The target is a helix-turn-helix transcriptional regulator from Paenibacillus.

Target sequence: MNLDTSKFEIDCVESISEVLHFLSGKWTFLVITELLKGPQRFNQLRRNLGNLNTKGLTDTLRNLEEHQMIKRTVFPTVPVTVEYSITEKGLAFSEVFQKINHWKHEWDSPHSTPITPRNEQTQRTEPQ

Starting nanobody sequence: QWQLVESGGGLVQAGGSLRLSCTASGFTIDDYIMGWYRQTAGNEREWVAFILWGDITLYADSVKGRFTISRDNAKNTVYLQMNSLKPEDTAVYYCAAVDNEGDLGEEDFQYWGQGTPVTVSS

The predicted pose of the binder on its target:
């Protein structure tokens, strides 16, 4: 096989590794997916994520903001209100997630299976 | 046991300055939004200043340009520098803390000091 591994240059590996590192937080992906639904306040996010502990959610939000995936908007209302929303950068990243999901389904999909008679087969005809 | 202790209040002439301090024990302020409220007799507490993550500061319109909130994490202390004081600034000042940036109303803050009185005389 004549693969040109120089196309997977150190710069490419380092770039991808940086992205994978900031995504490695336990709750990072779930917070991104919640904010794709629209802006939310801290307690709305916490409830929607199954009452995630406050430190874990706080750390995740700080990490996402540091990487410009989300933004804080502070409203000087009474009371003062803080909302988190996905940025244009974060929204664009959802296309990467969709490609990852597509790749997983394409390679993990049950195959055309239906071969055999019901009893043997089947348990049902669902792929395993 | 957690505690917030305010100090630095007192009597001052109009146009003068005071620096309030709020020292935390039992937790570190690094992980908290810290703020100052004030209350005059017979009224609800009103927001004065907050310091959010990344040292973003917010001020009520009535104190903008005169008051400055800051913190010293090494001393676990938050400050309110009050300049150009007016008789309308007379109140009991309360330090408060919360561990998230949700709504920042009086009922959302988890920890409160006992208050330090400030009197500004003409």
């Amino acid at each position: 096989m004549n693969l040109d591994t120089s196309k997977f240059e150190i710069d490419c590996v380092e770039s991808i590794s940086e992205v994978l590192h900031f995504l490695s937080g336990k709750w990072t992906f779930l917070v991104i997916t919640e904010l794709l639904k629209g802006p939310q306040r801290f307690n709305q996010l916490r409830r929607n994520l199954g009452n995630l502990n406050t430190k874990g959610l706080t750390d995740t939000l700080r990490n996402l903001e540091e990487h410009q995936m989300i933004k804080r908007t502070v409203f000087p209302t009474v009371p003062v209100t803080v909302e988190y929303s996905i940025t244009e950068k974060g929204l664009a990243f959802s296309e990467v997630f969709q490609k990852i999901n597509h790749w997983k389904h394409e390679w993990d999909s049950p195959h055309s299976t239906p071969i055999t008679p019901r009893n043997e087969q089947t348990q049902r005809t669902e792929p395993q | 046991q957690w505690q917030l202790v305010e100090s630095g209040g007192g009597l001052v002439q109009a146009g003068g300055s005071l620096r309030l301090s709020c020292t935390a024990s039992g937790f570190t302020i690094d992980d908290y939004i810290m703020g100052w409220y004030r209350q005059t007799a017979g009224n609800e507490r009103e927001w004065v200043a907050f310091i959010l993550w990344g040292d973003i500061t917010l001020y009520a319109d009535s104190v903008k340009g005169r008051f400055t909130i800051s913190r010293d994490n090494a001393k676990n202390t938050v400050y309110l520098q009050m300049n150009s004081l007016k008789p309308e600034d007379t109140a009991v000042y309360y330090c408060a803390a919360v561990d998230n940036e949700g709504d920042l109303g009086e009922e959302d803050f988890q920890y409160w000091g006992q208050g330090t009185p400030v009197t500004v005389s003409s």

All structures and effects described here are computed predictions, and none has been measured.

The first variant changes the binder's F to L at position 50 and L to A at position 52, both in CDR2. F50 rests against target V80, and L52 against target V74. The pair is predicted to diminish binding. No reliable complex emerges, perhaps because the smaller side chains cover these valines less well.

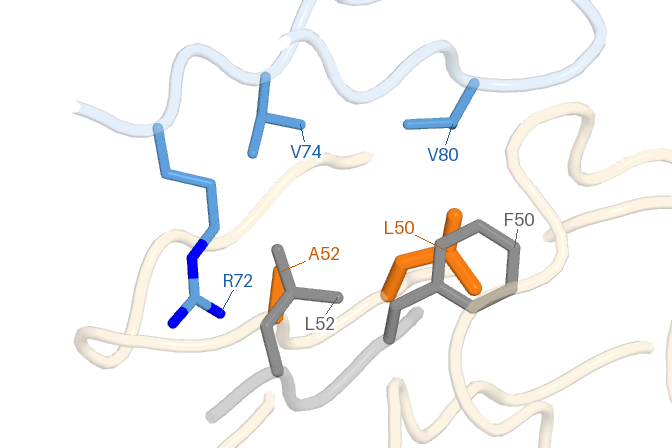
F to L at position 50 and L to A at position 52, with old side chains gray, new ones orange, and target R72, V74 and V80 blue. These views use one predicted model apiece and draw its polar contacts as dashes; a bond that most other predictions lack is treated as absent in the text.

Again from the starting design, L to G at position 52 is combined with D to Y at position 103, in CDR3. L52 touches target V74, while D103 forms a salt bridge with target R41. Predicted binding diminishes, and the binder's placement is uncertain. Losing either the hydrophobic contact or the charge pair could be responsible.

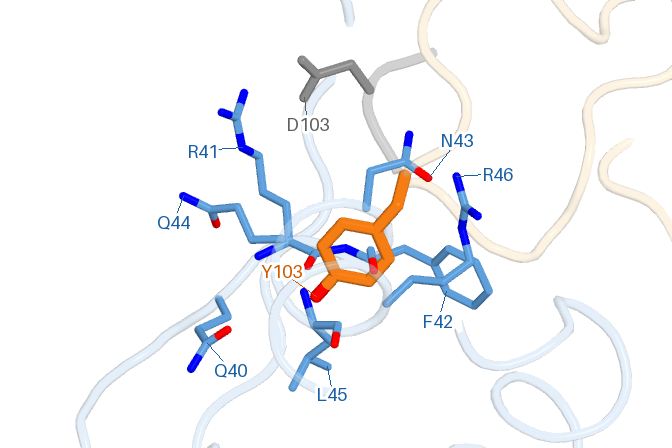
D to Y at position 103, laid onto the earlier pose, near target R41, F42 and N43.

E to Y at position 101 replaces a CDR3 glutamate that pairs with the target's R72, touches its V82 and hydrogen bonds to its Y84. This mutation is predicted to boost binding greatly, and the variant becomes the running best. In a shifted pose, Y101 lies among target F42, T58, L61, R62, R72 and Y84, with a hydrogen bond to E65 and a backbone hydrogen bond to Y84. Binder W53 moves from target T58 and R62 to V74 and V82. Tyrosine probably suits this pocket between helices and strands because its ring fills nonpolar space while its hydroxyl can reach a carboxylate.

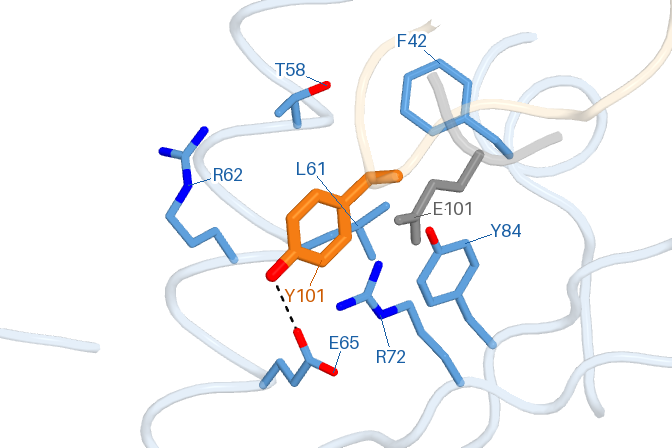
E to Y at position 101 among target F42, T58, L61, R62, E65, R72 and Y84.

On this background, Y to E at position 101 accompanies L to F at position 104. Y101 occupies the pocket, and L104 meets target V80 and V82. Together they are predicted to diminish binding sharply. The pose shifts, E101 forms salt bridges with target R62 and R72, and F104 retains both valines while adding a backbone hydrogen bond to V80. These polar gains apparently cannot replace the tyrosine ring, although F104 may share the blame.

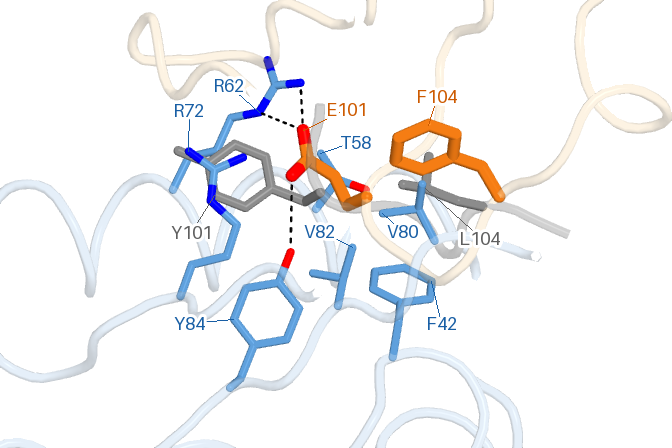
Y to E at position 101 and L to F at position 104, with target R62, R72, V80 and V82.

The next variant carries F to I at position 50 and L to F at position 58, where both old CDR2 residues contact target V80. A boost in binding is predicted, and both mutations join Y101 in the running best. F58 spans target V74, P76 and V80, whereas I50 only grazes V80. The broad ring plausibly covers this hydrophobic stretch of strand and loop better, but this comparison alone cannot divide the credit.

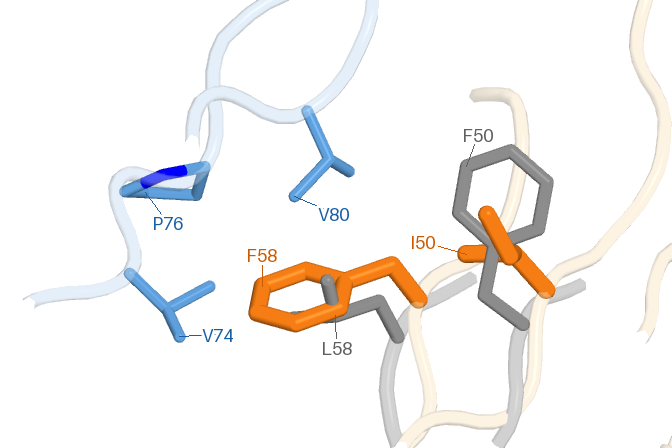
F to I at position 50 and L to F at position 58 beside target V74, P76 and V80.

G to N at position 54 is then paired with G to L at position 102. Binder G54 has no lasting target contact, and G102 only brushes target F42 and Y84. The variant is predicted to diminish binding greatly. N54 finds no steady partner, while L102 reaches target F42, T54 and T58. Meanwhile, binder D99 loses target T58 and Y101 loses target F42, suggesting that the leucine competes with its own neighbours.

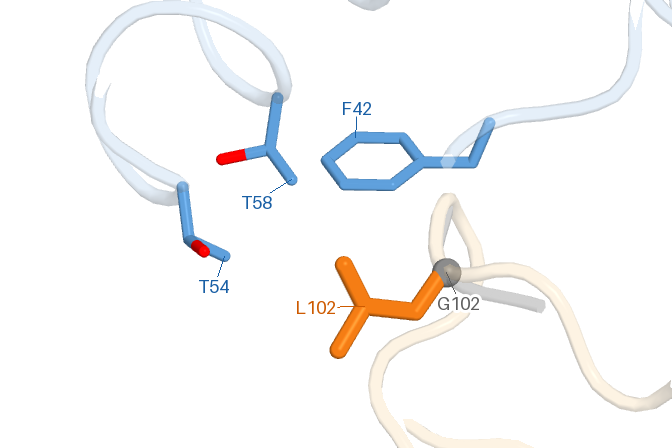
G to L at position 102 with target F42, T54 and T58.

F to L at position 58 and D to Y at position 99 alter the ring over target V74, P76 and V80 and a CDR3 aspartate that hydrogen bonds to target T58. Modelled binding diminishes steeply, with no dependable pose. Disturbing CDR2 and CDR3 together may weaken two points of attachment at once.

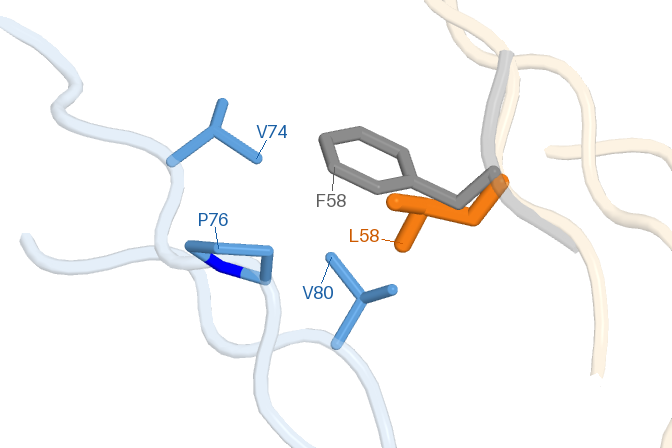
F to L at position 58, laid onto the earlier pose, with target V74, P76 and V80.

A single mutation, G to V at position 102, adds a side chain where glycine skims target F42 and Y84. It is predicted to diminish binding severely. The complex is too uncertain for contacts to explain this, but valine branches next to the backbone and may distort the loop beside Y101.

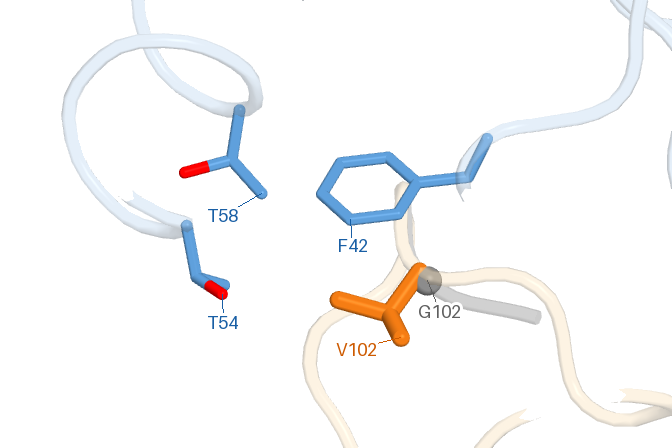
G to V at position 102 near target F42, T54 and T58.

Another variant combines F to V at position 58 with G to M at position 102. F58 covers target V74, P76 and V80, and G102 lies at the edge of target F42 and Y84. Predicted binding is essentially unchanged, so the running best is retained. V58 keeps P76 and V80 but loses V74, and binder I50 closes on V80. M102 contacts target F42 and T54, though Y101 loses F42 and D99 loses its hydrogen bond. Flexible, unbranched methionine may fit where branched residues do not.

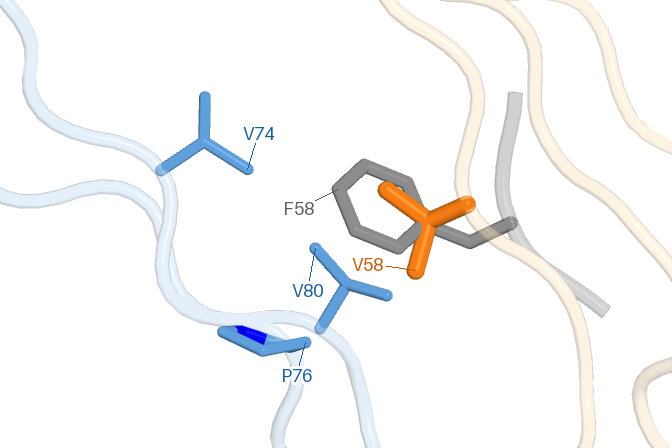
F to V at position 58 with target V74, P76 and V80.

W to Y at position 53 exchanges the CDR2 aromatic that lies across target R72, V74 and V82. The mutation is predicted to diminish binding. Y53 keeps only R72, and binder Y101 loses touch with target T58. The larger indole seems necessary to reach both valines on the target's strands.

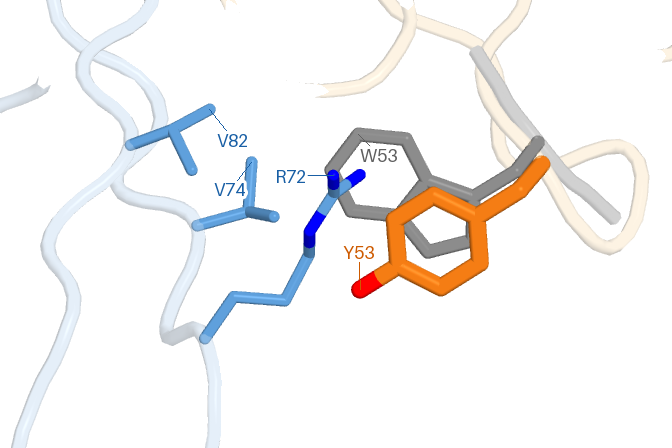
W to Y at position 53 against target R72, V74 and V82.

F to V at position 58 is next made alone, replacing the ring that meets target V74, P76 and V80. Binding is predicted to diminish. V58 reaches only V80, and binder L52 also loses V74, so the patch is probably left less well covered. Because the same mutation is neutral alongside M102, that methionine may offer some compensation.

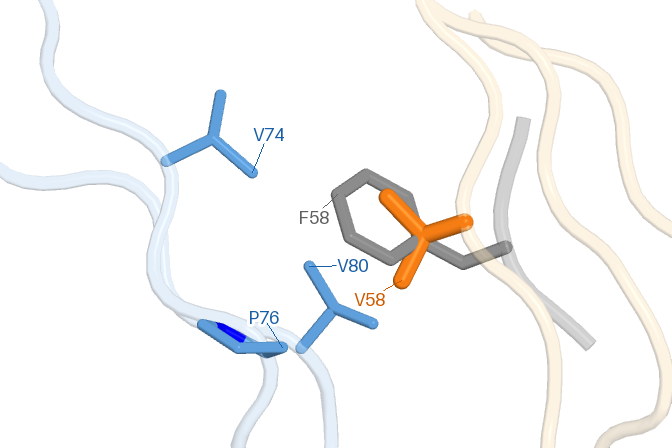
F to V at position 58 beside target V74, P76 and V80.

N to P at position 100 comes with Y to F at position 101. N100 makes a backbone hydrogen bond to target R72, and Y101 fills the pocket and bonds to target E65. These mutations are predicted to diminish binding greatly, and no trustworthy pose results. Proline restricts the backbone and lacks an amide hydrogen, while phenylalanine lacks the hydroxyl, so either could unsettle the loop.

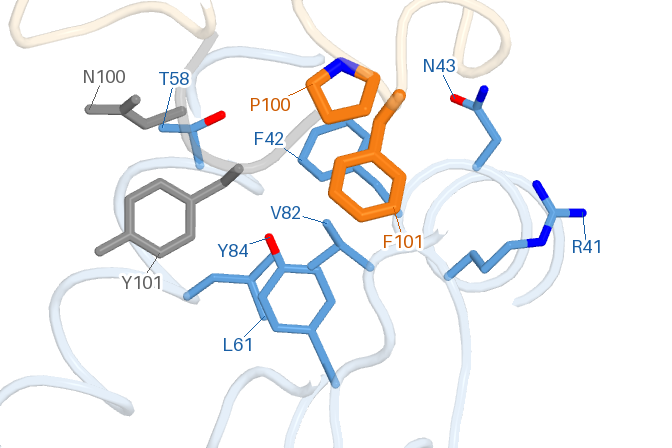
N to P at position 100 and Y to F at position 101, laid onto the earlier pose, near target F42, T58, L61 and Y84.

Y to L at position 101 and G to I at position 102 change the pocket residue and the glycine bordering target F42 and Y84. Expected binding is greatly diminished, and the binder cannot be placed reliably. Loss of the ring and branching at position 102 are both plausible causes.

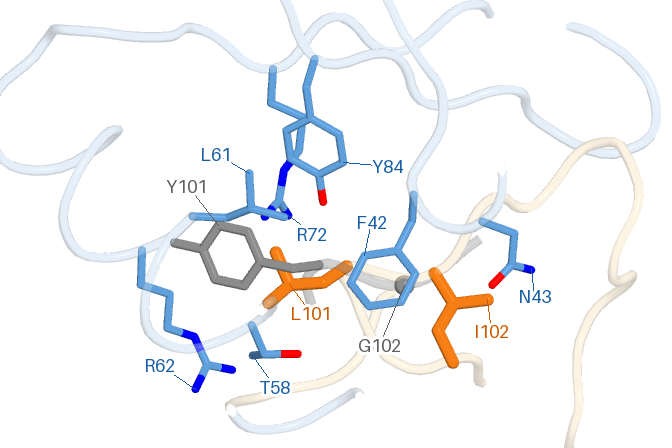
Y to L at position 101 and G to I at position 102 among target F42, T58, L61, R62, R72 and Y84.

In CDR2, L to M at position 52 alters a side chain resting on target V74. The prediction leaves binding about the same, and leucine is kept. M52 also contacts V74, while binder I50 settles against target V80. A hydrophobic residue of similar size appears sufficient here.

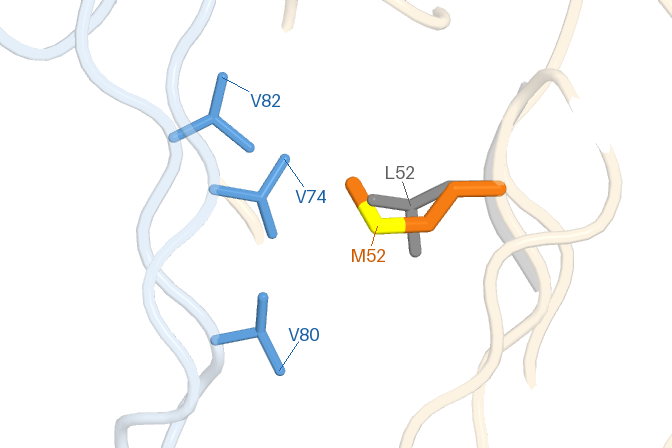
L to M at position 52 with target V74, V80 and V82.

D to M at position 103 replaces an aspartate that forms a salt bridge with target R41 and hydrogen bonds to the backbone of target F42 and N43, as well as to the N43 side chain. This is predicted to diminish binding sharply. No credible pose remains, probably because methionine can supply neither the charge nor the hydrogen bonding of a carboxylate.

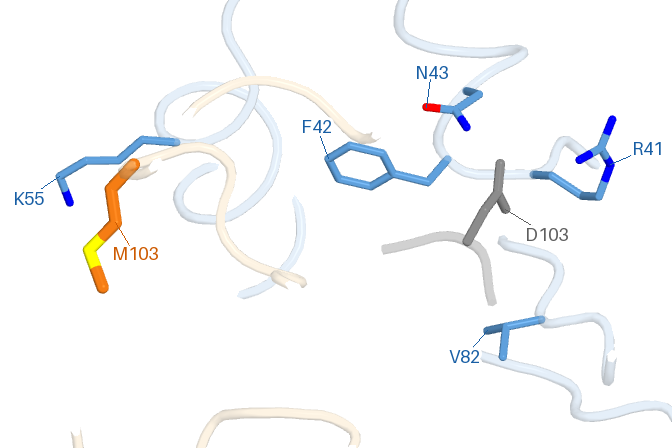
D to M at position 103, laid onto the earlier pose, near target R41, F42 and N43.

D to L at position 99 and D to S at position 108 replace CDR3 aspartates that hydrogen bond to target T58 and N43, respectively. Computed binding diminishes greatly, and the arrangement of the complex is unresolved. One or both bonds may help position the loop, but their contributions are not separated.

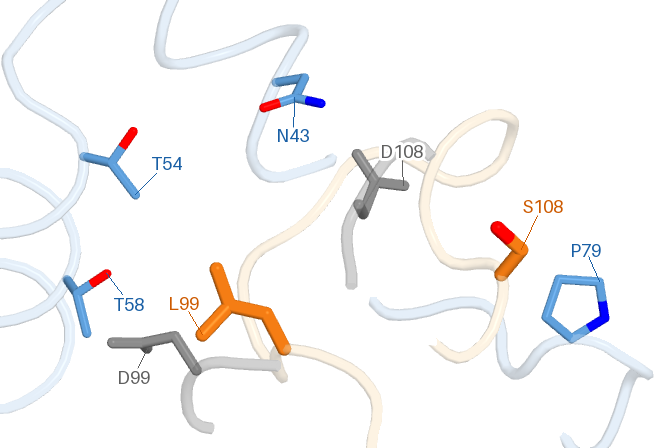
D to L at position 99 and D to S at position 108 with target N43, T54, T58 and P79.

F to L at position 58 is then joined by N to S at position 100. F58 contacts target V74, P76 and V80, and N100 has its backbone bond to target R72. The combination is predicted to diminish binding strongly. The pose shifts, leaving L58 on V74 alone and S100 without a stable partner. Either loss could contribute.

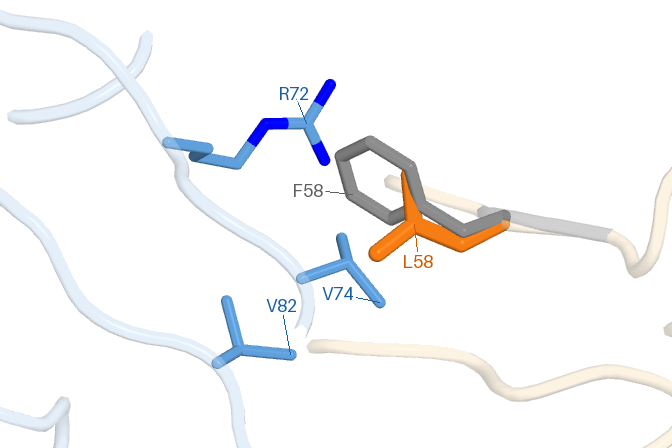
F to L at position 58, with the old binder laid onto the new pose, near target R72, V74 and V82.

Made by itself, F to L at position 58 puts an aliphatic side chain in place of the ring over target V74, P76 and V80. It is predicted to diminish binding greatly. L58 touches only V80, and in the shifted pose binder D99 loses its hydrogen bond to target T58 and D103 its salt bridge to target R41. The ring thus appears to steady the whole interface, and is the likelier source of the earlier gain made together with I50. The contacts do not fully explain why leucine fares worse than the smaller valine.

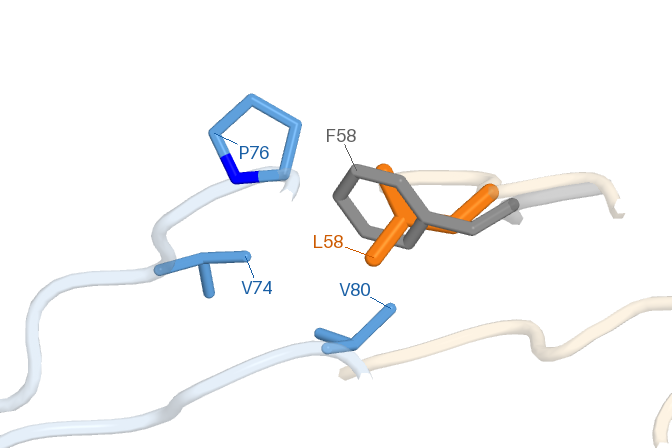
F to L at position 58 beside target V74, P76 and V80.

The best design overall carries F to I at position 50, L to F at position 58 and E to Y at position 101, which together are predicted to boost binding greatly over the start.

Final sequence: QWQLVESGGGLVQAGGSLRLSCTASGFTIDDYIMGWYRQTAGNEREWVAIILWGDITFYADSVKGRFTISRDNAKNTVYLQMNSLKPEDTAVYYCAAVDNYGDLGEEDFQYWGQGTPVTVSS

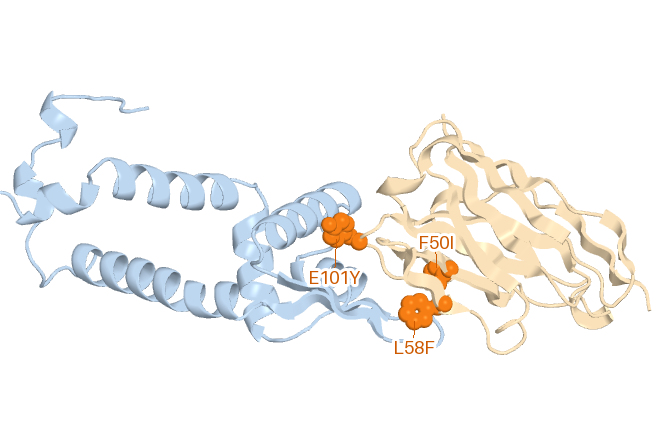
The final complex, with the target pale blue, the binder pale orange and the side chains that differ from the start as orange spheres.

For this target, the predictions favor a binder anchored by tyrosine at position 101, with its ring in the pocket lined by target F42, T58, L61, R62, R72 and Y84 and a hydrogen bond to target E65. They also favor broad hydrophobic cover from CDR2: phenylalanine at position 58 over target V74, P76 and V80, tryptophan at position 53 across target R72, V74 and V82, and leucine or methionine at position 52. Binder L104 adds contact with target V80, while I50 has no demonstrated benefit of its own. At the polar edge, aspartate at position 103 is preferred for target R41, F42 and N43. Binder D99, N100 and D108 also seem worth keeping, although each is changed only alongside another mutation.

The predictions disfavor smaller side chains at positions 53 and 58, replacing the tyrosine at position 101, and trading the CDR3 carboxylates for hydrophobic groups. Position 102 is most safely left as glycine: methionine is tolerated in the one combination examined, but every variant with a branched residue there is predicted to bind far more weakly.